Interviewer: A phenylalanine lies among the strands that form the binding site of our target, a bacterial DUF2190 family protein.

The target sequence is: MVLTENYDAEGKVGALILYKVAGGAHIYKGALVCLNGDGYAVGGSDTAGYKFIGVAYEEVDNSGGSDGEVSIRVLKTGSFLYPIESSQQSDLGASAYVKDDGEVALTTTNSILAGYICERPSASSVRVRIDNAVR

The starting minibinder, 67 residues long, is: MSEDEREFMSRLNDAMDEAFDRAERAGGGEAAGIAEFFRYWDALKPYLSKEQRRAMISFLFRRYQRV

Modelled complex:
Amino acid sequence: MVLTENYDAEGKVGALILYKVAGGAHIYKGALVCLNGDGYAVGGSDTAGYKFIGVAYEEVDNSGGSDGEVSIRVLKTGSFLYPIESSQQSDLGASAYVKDDGEVALTTTNSILAGYICERPSASSVRVRIDNAVR
Amino acid sequence: MSEDEREFMSRLNDAMDEAFDRAERAGGGEAAGIAEFFRYWDALKPYLSKEQRRAMISFLFRRYQRV
Repeated sequence: MVLTENYDAEGKVGALILYKVAGGAHIYKGALVCLNGDGYAVGGSDTAGYKFIGVAYEEVDNSGGSDGEVSIRVLKTGSFLYPIESSQQSDLGASAYVKDDGEVALTTTNSILAGYICERPSASSVRVRIDNAVR
Repeated sequence: MSEDEREFMSRLNDAMDEAFDRAERAGGGEAAGIAEFFRYWDALKPYLSKEQRRAMISFLFRRYQRV
């Protein structure tokens, strides 16, 4: 239906979203977080089919549970510090990809975008703004 | 993580907090503390288990992330 009057879409400020956690997963506070192929949150990794959804606001241990038995709050906005194997000043503005749940890289096999480099504190660290990468 | 690994991480986190506080107060501010964290990370990463590395990332988040 095409709107012919104002519509209240019940908007929320969506900076922190709750996701069901995969069975067997242990997600650490501050981790890069992905959805697996079944739509459950897991610690991020360079894995085909994973979708980056943000940064873990809290630690959740579902290592002894089934899919969706517990949930985790995930940050959908902001900029966060992560280790990187190597970076140069010219990497400011470049894409950063999920290497694992605690590190980013300038290139990865599956190119799961974590965001863009907005600060470079050192050759081995970057601040990544995630807003344009979170799915 | 073993109890020995947890105790090591606890002592490491305490030492890092004190070192980062000192670096920040010496006039470098938050940037100096972050630099000290990554000095520890670069030095220790080859000797840490995957769980210990995750604990260090969580420490970085708790200390320097505000939400």

How do they meet?

Designer: The binder lays its second and third helices against those strands. All structures and binding effects here are computed predictions, not measurements. Each variant edits the baseline, the best binder so far, and is compared with it.

Interviewer: What does p.Leu60Met/p.Phe61Gln/p.Gln65Tyr do?

Designer: Leu60 touches target Leu81, Gln65 touches target Phe80, and Phe61 nestles among target Lys29, Gly30, Val55, Leu75 and Phe80. Predicted affinity decreases sharply, and no reliable binding arrangement emerges. Polar glutamine may suit that largely nonpolar pocket poorly, though any of the edits could contribute.

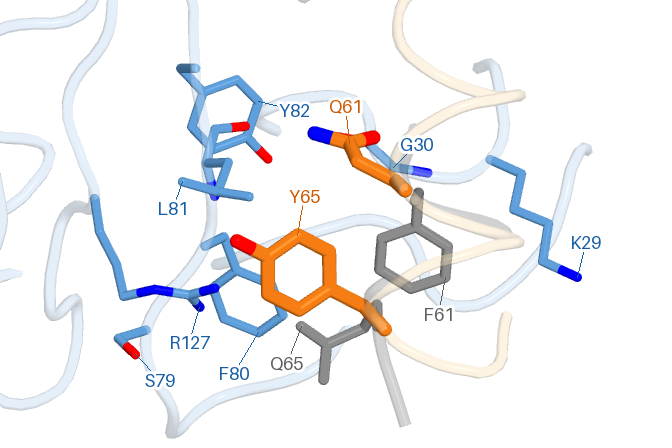
Edits p.Phe61Gln/p.Gln65Tyr are overlaid on the earlier pose near target Lys29 and Phe80, with old side chains gray, new ones orange and target residues blue. Here and below, any dashes link polar atoms that lie close in one sampled model; only those that persist from model to model count as bonds in the text.

Interviewer: And p.Lys45Trp/p.Leu60Tyr/p.Phe61Leu?

Designer: Lys45 forms a salt bridge with target Glu103, near target Lys99, while Leu60 and Phe61 pack as before. The modelled interaction gets much weaker, leaving the binder's placement uncertain. Lost charge pairing and altered packing are both plausible causes.

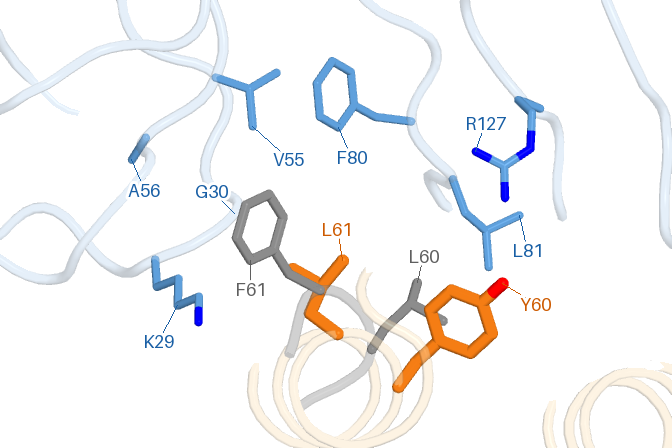
Edits p.Leu60Tyr/p.Phe61Leu appear beside target Val55, Phe80 and Leu81.

Interviewer: What about p.Glu51Asp/p.Arg54Thr/p.Arg62Ser, on the third helix?

Designer: Glu51 grazes target Tyr28, Arg54 touches that ring and pairs with target Asp101, and Arg62 rests against target Lys29. This variant underperforms in silico. Thr54 keeps both neighbours, hydrogen-bonding to Asp101, while binder Lys50 takes over the salt bridge. Asp51 and Ser62 only brush their partners. Shorter side chains may cover less surface, but no single edit can be blamed.

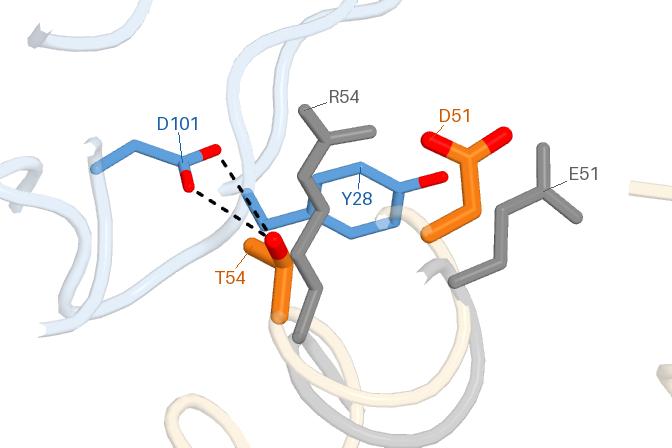
Edits p.Glu51Asp/p.Arg54Thr are shown with target Tyr28 and Asp101.

Interviewer: How does p.Asp42Asn fare?

Designer: Asp42, on the second helix, hydrogen-bonds to target Ser124. Predicted affinity increases greatly, making this the baseline. Asn42 keeps the bond, and binder Glu51 gains one to target Tyr28. A neutral amide may be easier to shield from water than a charged carboxylate, although the contacts hardly explain so large a gain.

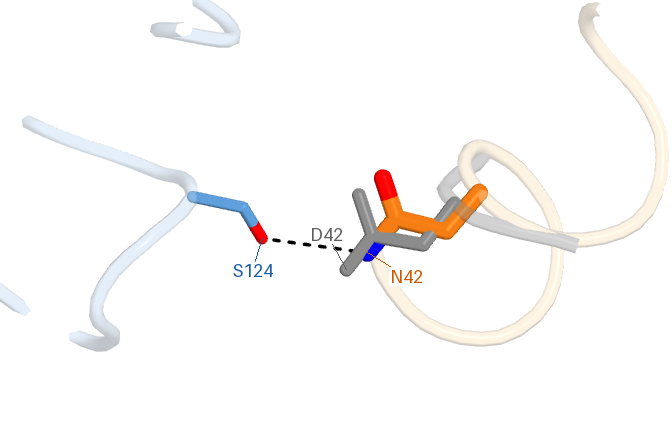
Edit p.Asp42Asn is shown beside target Ser124.

Interviewer: What happens with p.Phe61Ala?

Designer: Phe61 occupies the pocket lined by target Val55, Leu75 and Phe80. The modelled interaction gets far weaker, with no dependable complex. A methyl group probably leaves that space mostly empty.

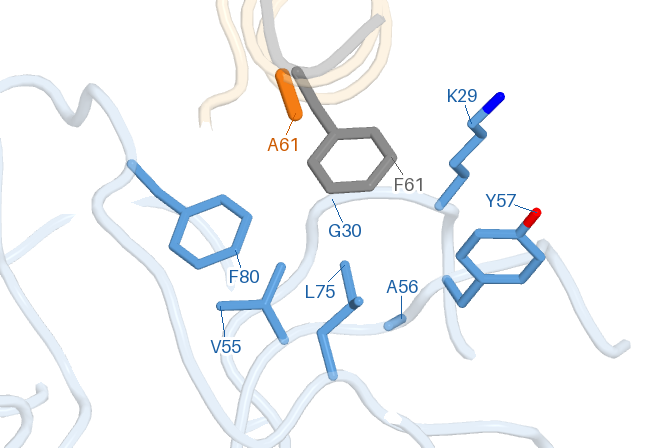
Edit p.Phe61Ala appears among target Val55, Leu75 and Phe80.

Interviewer: And p.Phe61Leu alone?

Designer: It replaces the same ring in the same pocket. Predicted affinity again decreases steeply, and the binder finds no convincing position. Leucine is hydrophobic too, so the ring's size and flat shape seem to matter.

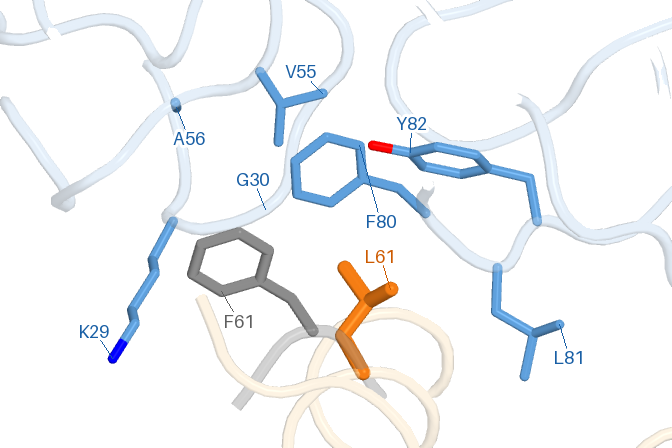
Edit p.Phe61Leu is drawn with target Gly30, Val55 and Phe80.

Interviewer: What about p.Phe38Leu?

Designer: From the second helix, Phe38 lies across target Leu81, Tyr82, Pro83 and Ser125. The variant underperforms badly in silico and gives no trustworthy pose. Leucine probably cannot span that patch as the ring does.

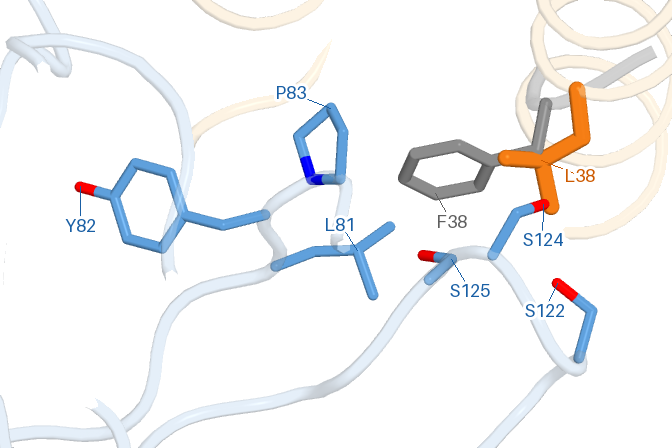
Edit p.Phe38Leu appears with target Leu81, Tyr82, Pro83 and Ser125.

Interviewer: What does p.Lys45Arg do?

Designer: Lys45 pairs with target Glu103 while sitting close to the positive target Lys99. The modelled interaction gets much weaker. Arginine keeps both relationships, so the contacts do not explain the drop. Its bulkier tip may fit less comfortably there.

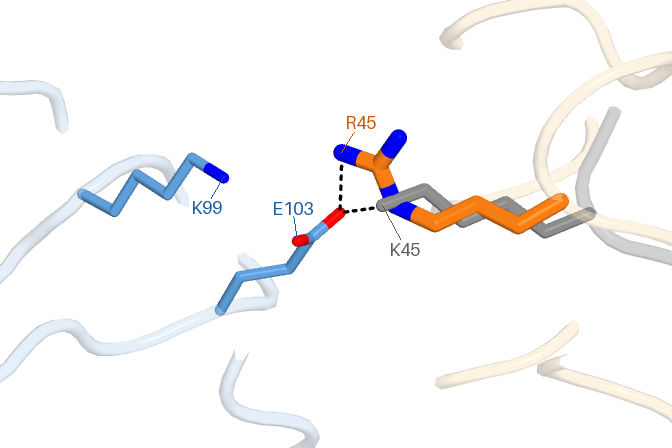
Edit p.Lys45Arg is shown near target Lys99 and Glu103.

Interviewer: And p.Glu51Arg/p.Gln65Arg/p.Val67Leu?

Designer: Glu51 hydrogen-bonds to target Tyr28, Gln65 leans on target Phe80, and Val67, in the tail, touches target Leu75 and Phe80. Predicted affinity decreases heavily, and the new contacts cannot be read with confidence. Added positive charge or crowding around Phe80 could be responsible.

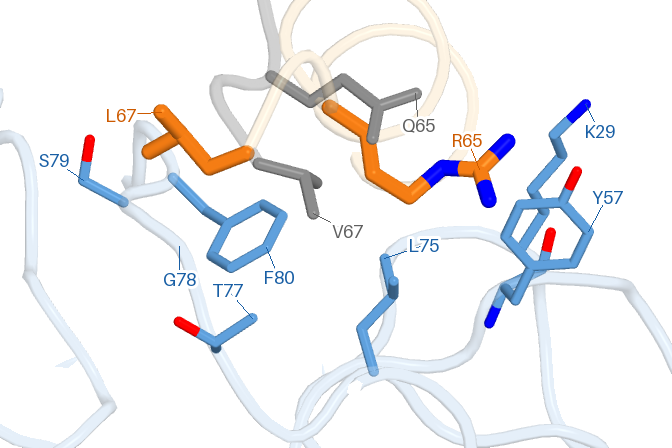
Edits p.Gln65Arg/p.Val67Leu are overlaid on the earlier pose near target Tyr57, Leu75 and Phe80.

Interviewer: How about p.Glu51Ile?

Designer: Glu51 both rests against target Tyr28 and hydrogen-bonds to it. Predicted affinity is essentially unchanged, so the baseline stays. Isoleucine only skims the tyrosine, suggesting that this bond contributes little and was not the main benefit of p.Asp42Asn.

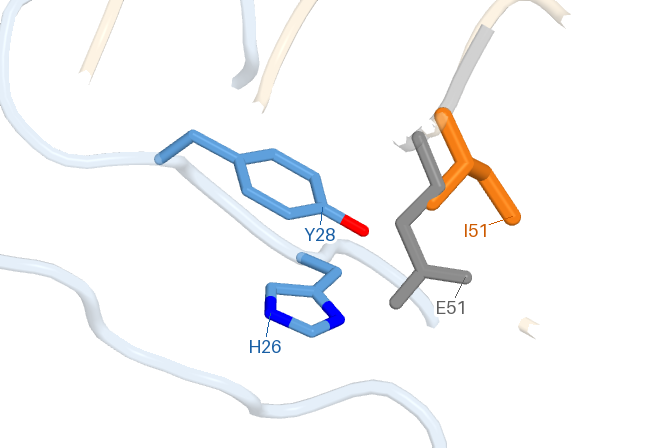
Edit p.Glu51Ile appears beside target His26 and Tyr28.

Interviewer: What comes of p.Ile34Val/p.Ser58Glu/p.Val67Gln?

Designer: Ile34 touches target Leu81, Ser58 hydrogen-bonds to the backbone of target Lys29, and Val67 meets target Leu75 and Phe80. In silico, the variant underperforms severely, without a credible docking arrangement. Glutamate may be too large for serine's place against the backbone, but the other edits could also cost nonpolar contact.

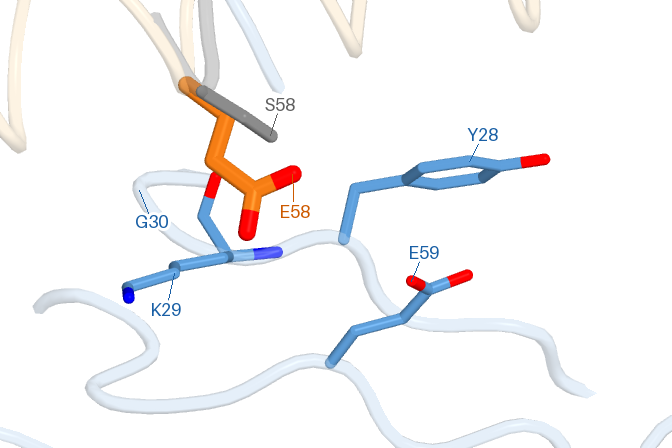
Edit p.Ser58Glu is overlaid on the earlier pose near target Tyr28, Lys29 and Gly30.

Interviewer: And p.Ala31Ser/p.Gln52Met/p.Arg62Asp?

Designer: In the current baseline, none of these residues touches the target consistently. The modelled interaction gets stronger, and all three edits are carried forward. Ser31 and Met52 still lack lasting contacts, while Asp62 forms a salt bridge with target Lys29. Replacing a like charge with an opposite one is a plausible reason, though no variant isolates it.

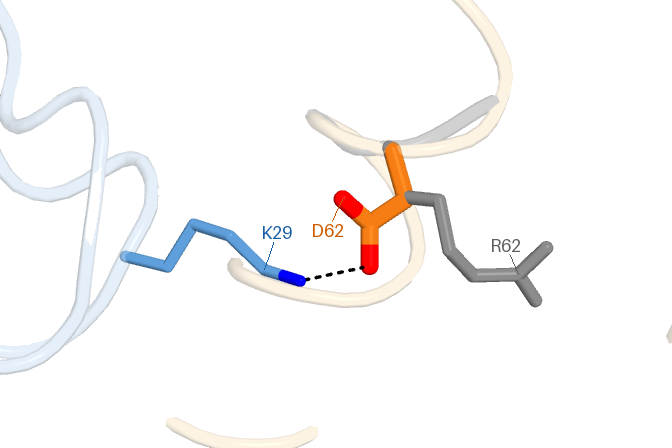
Edit p.Arg62Asp is shown with target Lys29.

Interviewer: What does p.Trp41Tyr do?

Designer: Trp41, on the second helix, sits against target Pro83 and Glu103. Predicted affinity holds about level, and tryptophan stays. Tyrosine keeps both contacts and adds a hydrogen bond to Glu103, so either aromatic ring appears adequate.

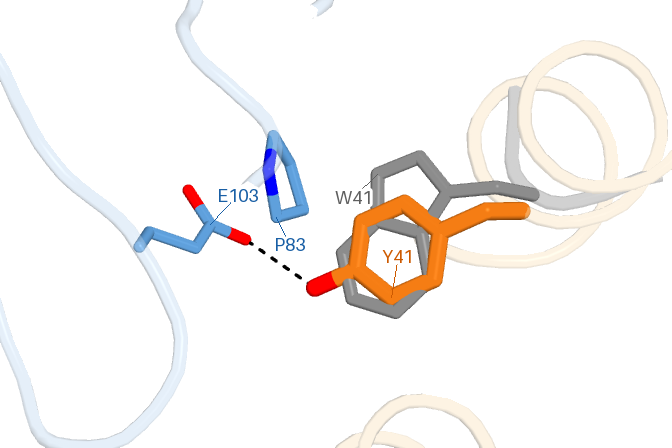
Edit p.Trp41Tyr appears beside target Pro83 and Glu103.

Interviewer: How does p.Ala35Arg/p.Arg54Asn/p.Arg66Lys fare?

Designer: Ala35 has no regular partner, and Arg54 meets target Tyr28 and Asp101. Arg66 makes a backbone hydrogen bond with target Ser79 and pairs with target Glu119, but lies against the positive target Arg127. This variant outperforms the baseline in silico and replaces it. Arg35 grazes target Pro121, Asn54 keeps the Tyr28 contact, and binder Lys50 pairs with Asp101. Lys66 shifts onto target Tyr57, near target Lys29. The rearranged tail may help, but it trades one positive neighbour for another, so the cause remains unclear.

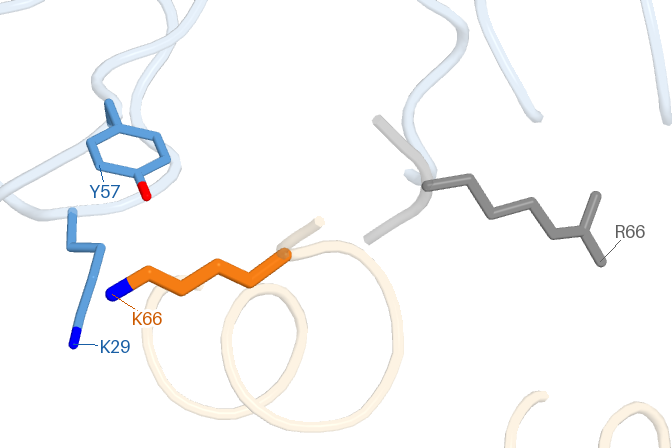
Edit p.Arg66Lys is shown near target Lys29 and Tyr57, with the old binder overlaid on the new pose.

Interviewer: What does p.Phe38Leu do on this baseline?

Designer: Phe38 still covers target Leu81, Tyr82, Pro83 and Ser125. Predicted affinity decreases sharply. Leucine reaches only target Ser124 and Ser125. Elsewhere, binder Gln65 loses its hold on Leu81, Lys66 leaves target Tyr57, and binder Glu30 approaches the like-charged target Glu119. New packing by binder Ile57 and Tyr64 apparently cannot replace the ring's broad coverage.

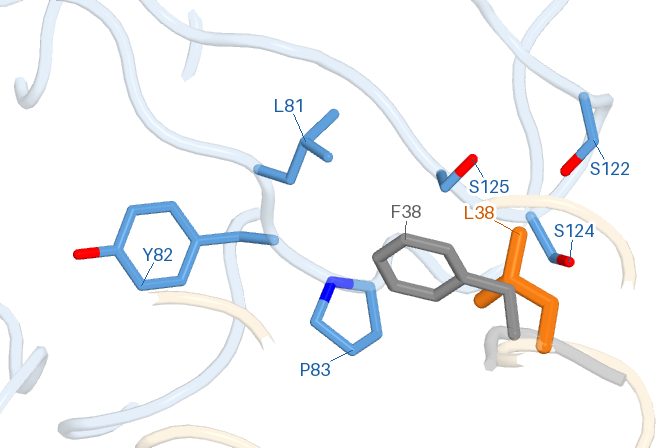
Edit p.Phe38Leu is drawn with target Leu81, Pro83, Ser124 and Ser125.

Interviewer: And p.Gly29Ser/p.Glu51Asp/p.Asn54Arg?

Designer: Binder Gly29 sits in a loop without a stable target contact, Glu51 brushes target Tyr28, and Asn54 rests on it. The modelled interaction is about as strong as before, so these edits are not kept. Ser29 stays uninvolved, Asp51 hydrogen-bonds to Tyr28, and Arg54 pairs with target Asp101 as binder Lys50 lets go. Binder Tyr64 and Lys66 gain contacts while Gln65 loses some. These exchanges may roughly cancel.

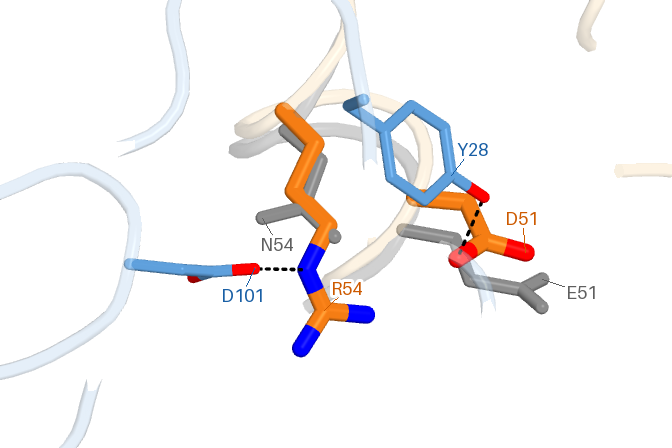
Edits p.Glu51Asp/p.Asn54Arg appear with target Tyr28 and Asp101.

Interviewer: Which design comes out best overall?

Designer: The one carrying p.Ala31Ser/p.Ala35Arg/p.Asp42Asn/p.Gln52Met/p.Arg54Asn/p.Arg62Asp/p.Arg66Lys. Its predicted affinity is far above the starting design's, and its interface is modelled with confidence.

Its sequence is: MSEDEREFMSRLNDAMDEAFDRAERAGGGESAGIREFFRYWNALKPYLSKEMRNAMISFLFDRYQKV

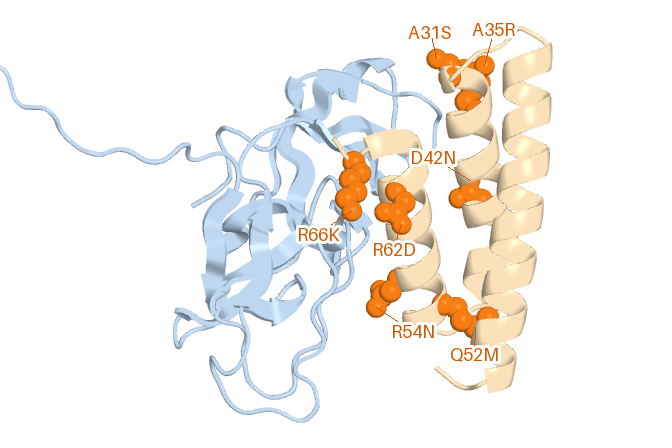
The final complex shows the target in pale blue and the binder in pale orange, with side chains that differ from the start as orange spheres.

Interviewer: So what does this target want from a binder?

Designer: The predictions favor two phenylalanine anchors: Phe61 in the pocket by target Val55, Leu75 and Phe80, and Phe38 across target Leu81, Tyr82 and Pro83. Beside them, they prefer neutral Asn42 at target Ser124 and Lys45 at target Glu103, with either tryptophan or tyrosine at binder position 41.

Grouped edits give more tentative support to acidic Asp62 facing target Lys29, small Ser58 against that residue's backbone, and nonpolar Ile34 and Leu60 on target Leu81. Binder positions 51 and 54 look more flexible, and target Asp101 can pair with either Lys50 or Arg54.

The changes to avoid are shrinking either anchor, even to leucine, restoring aspartate at position 42, and putting arginine at position 45. An extra hydrogen bond alone does not ensure higher predicted affinity.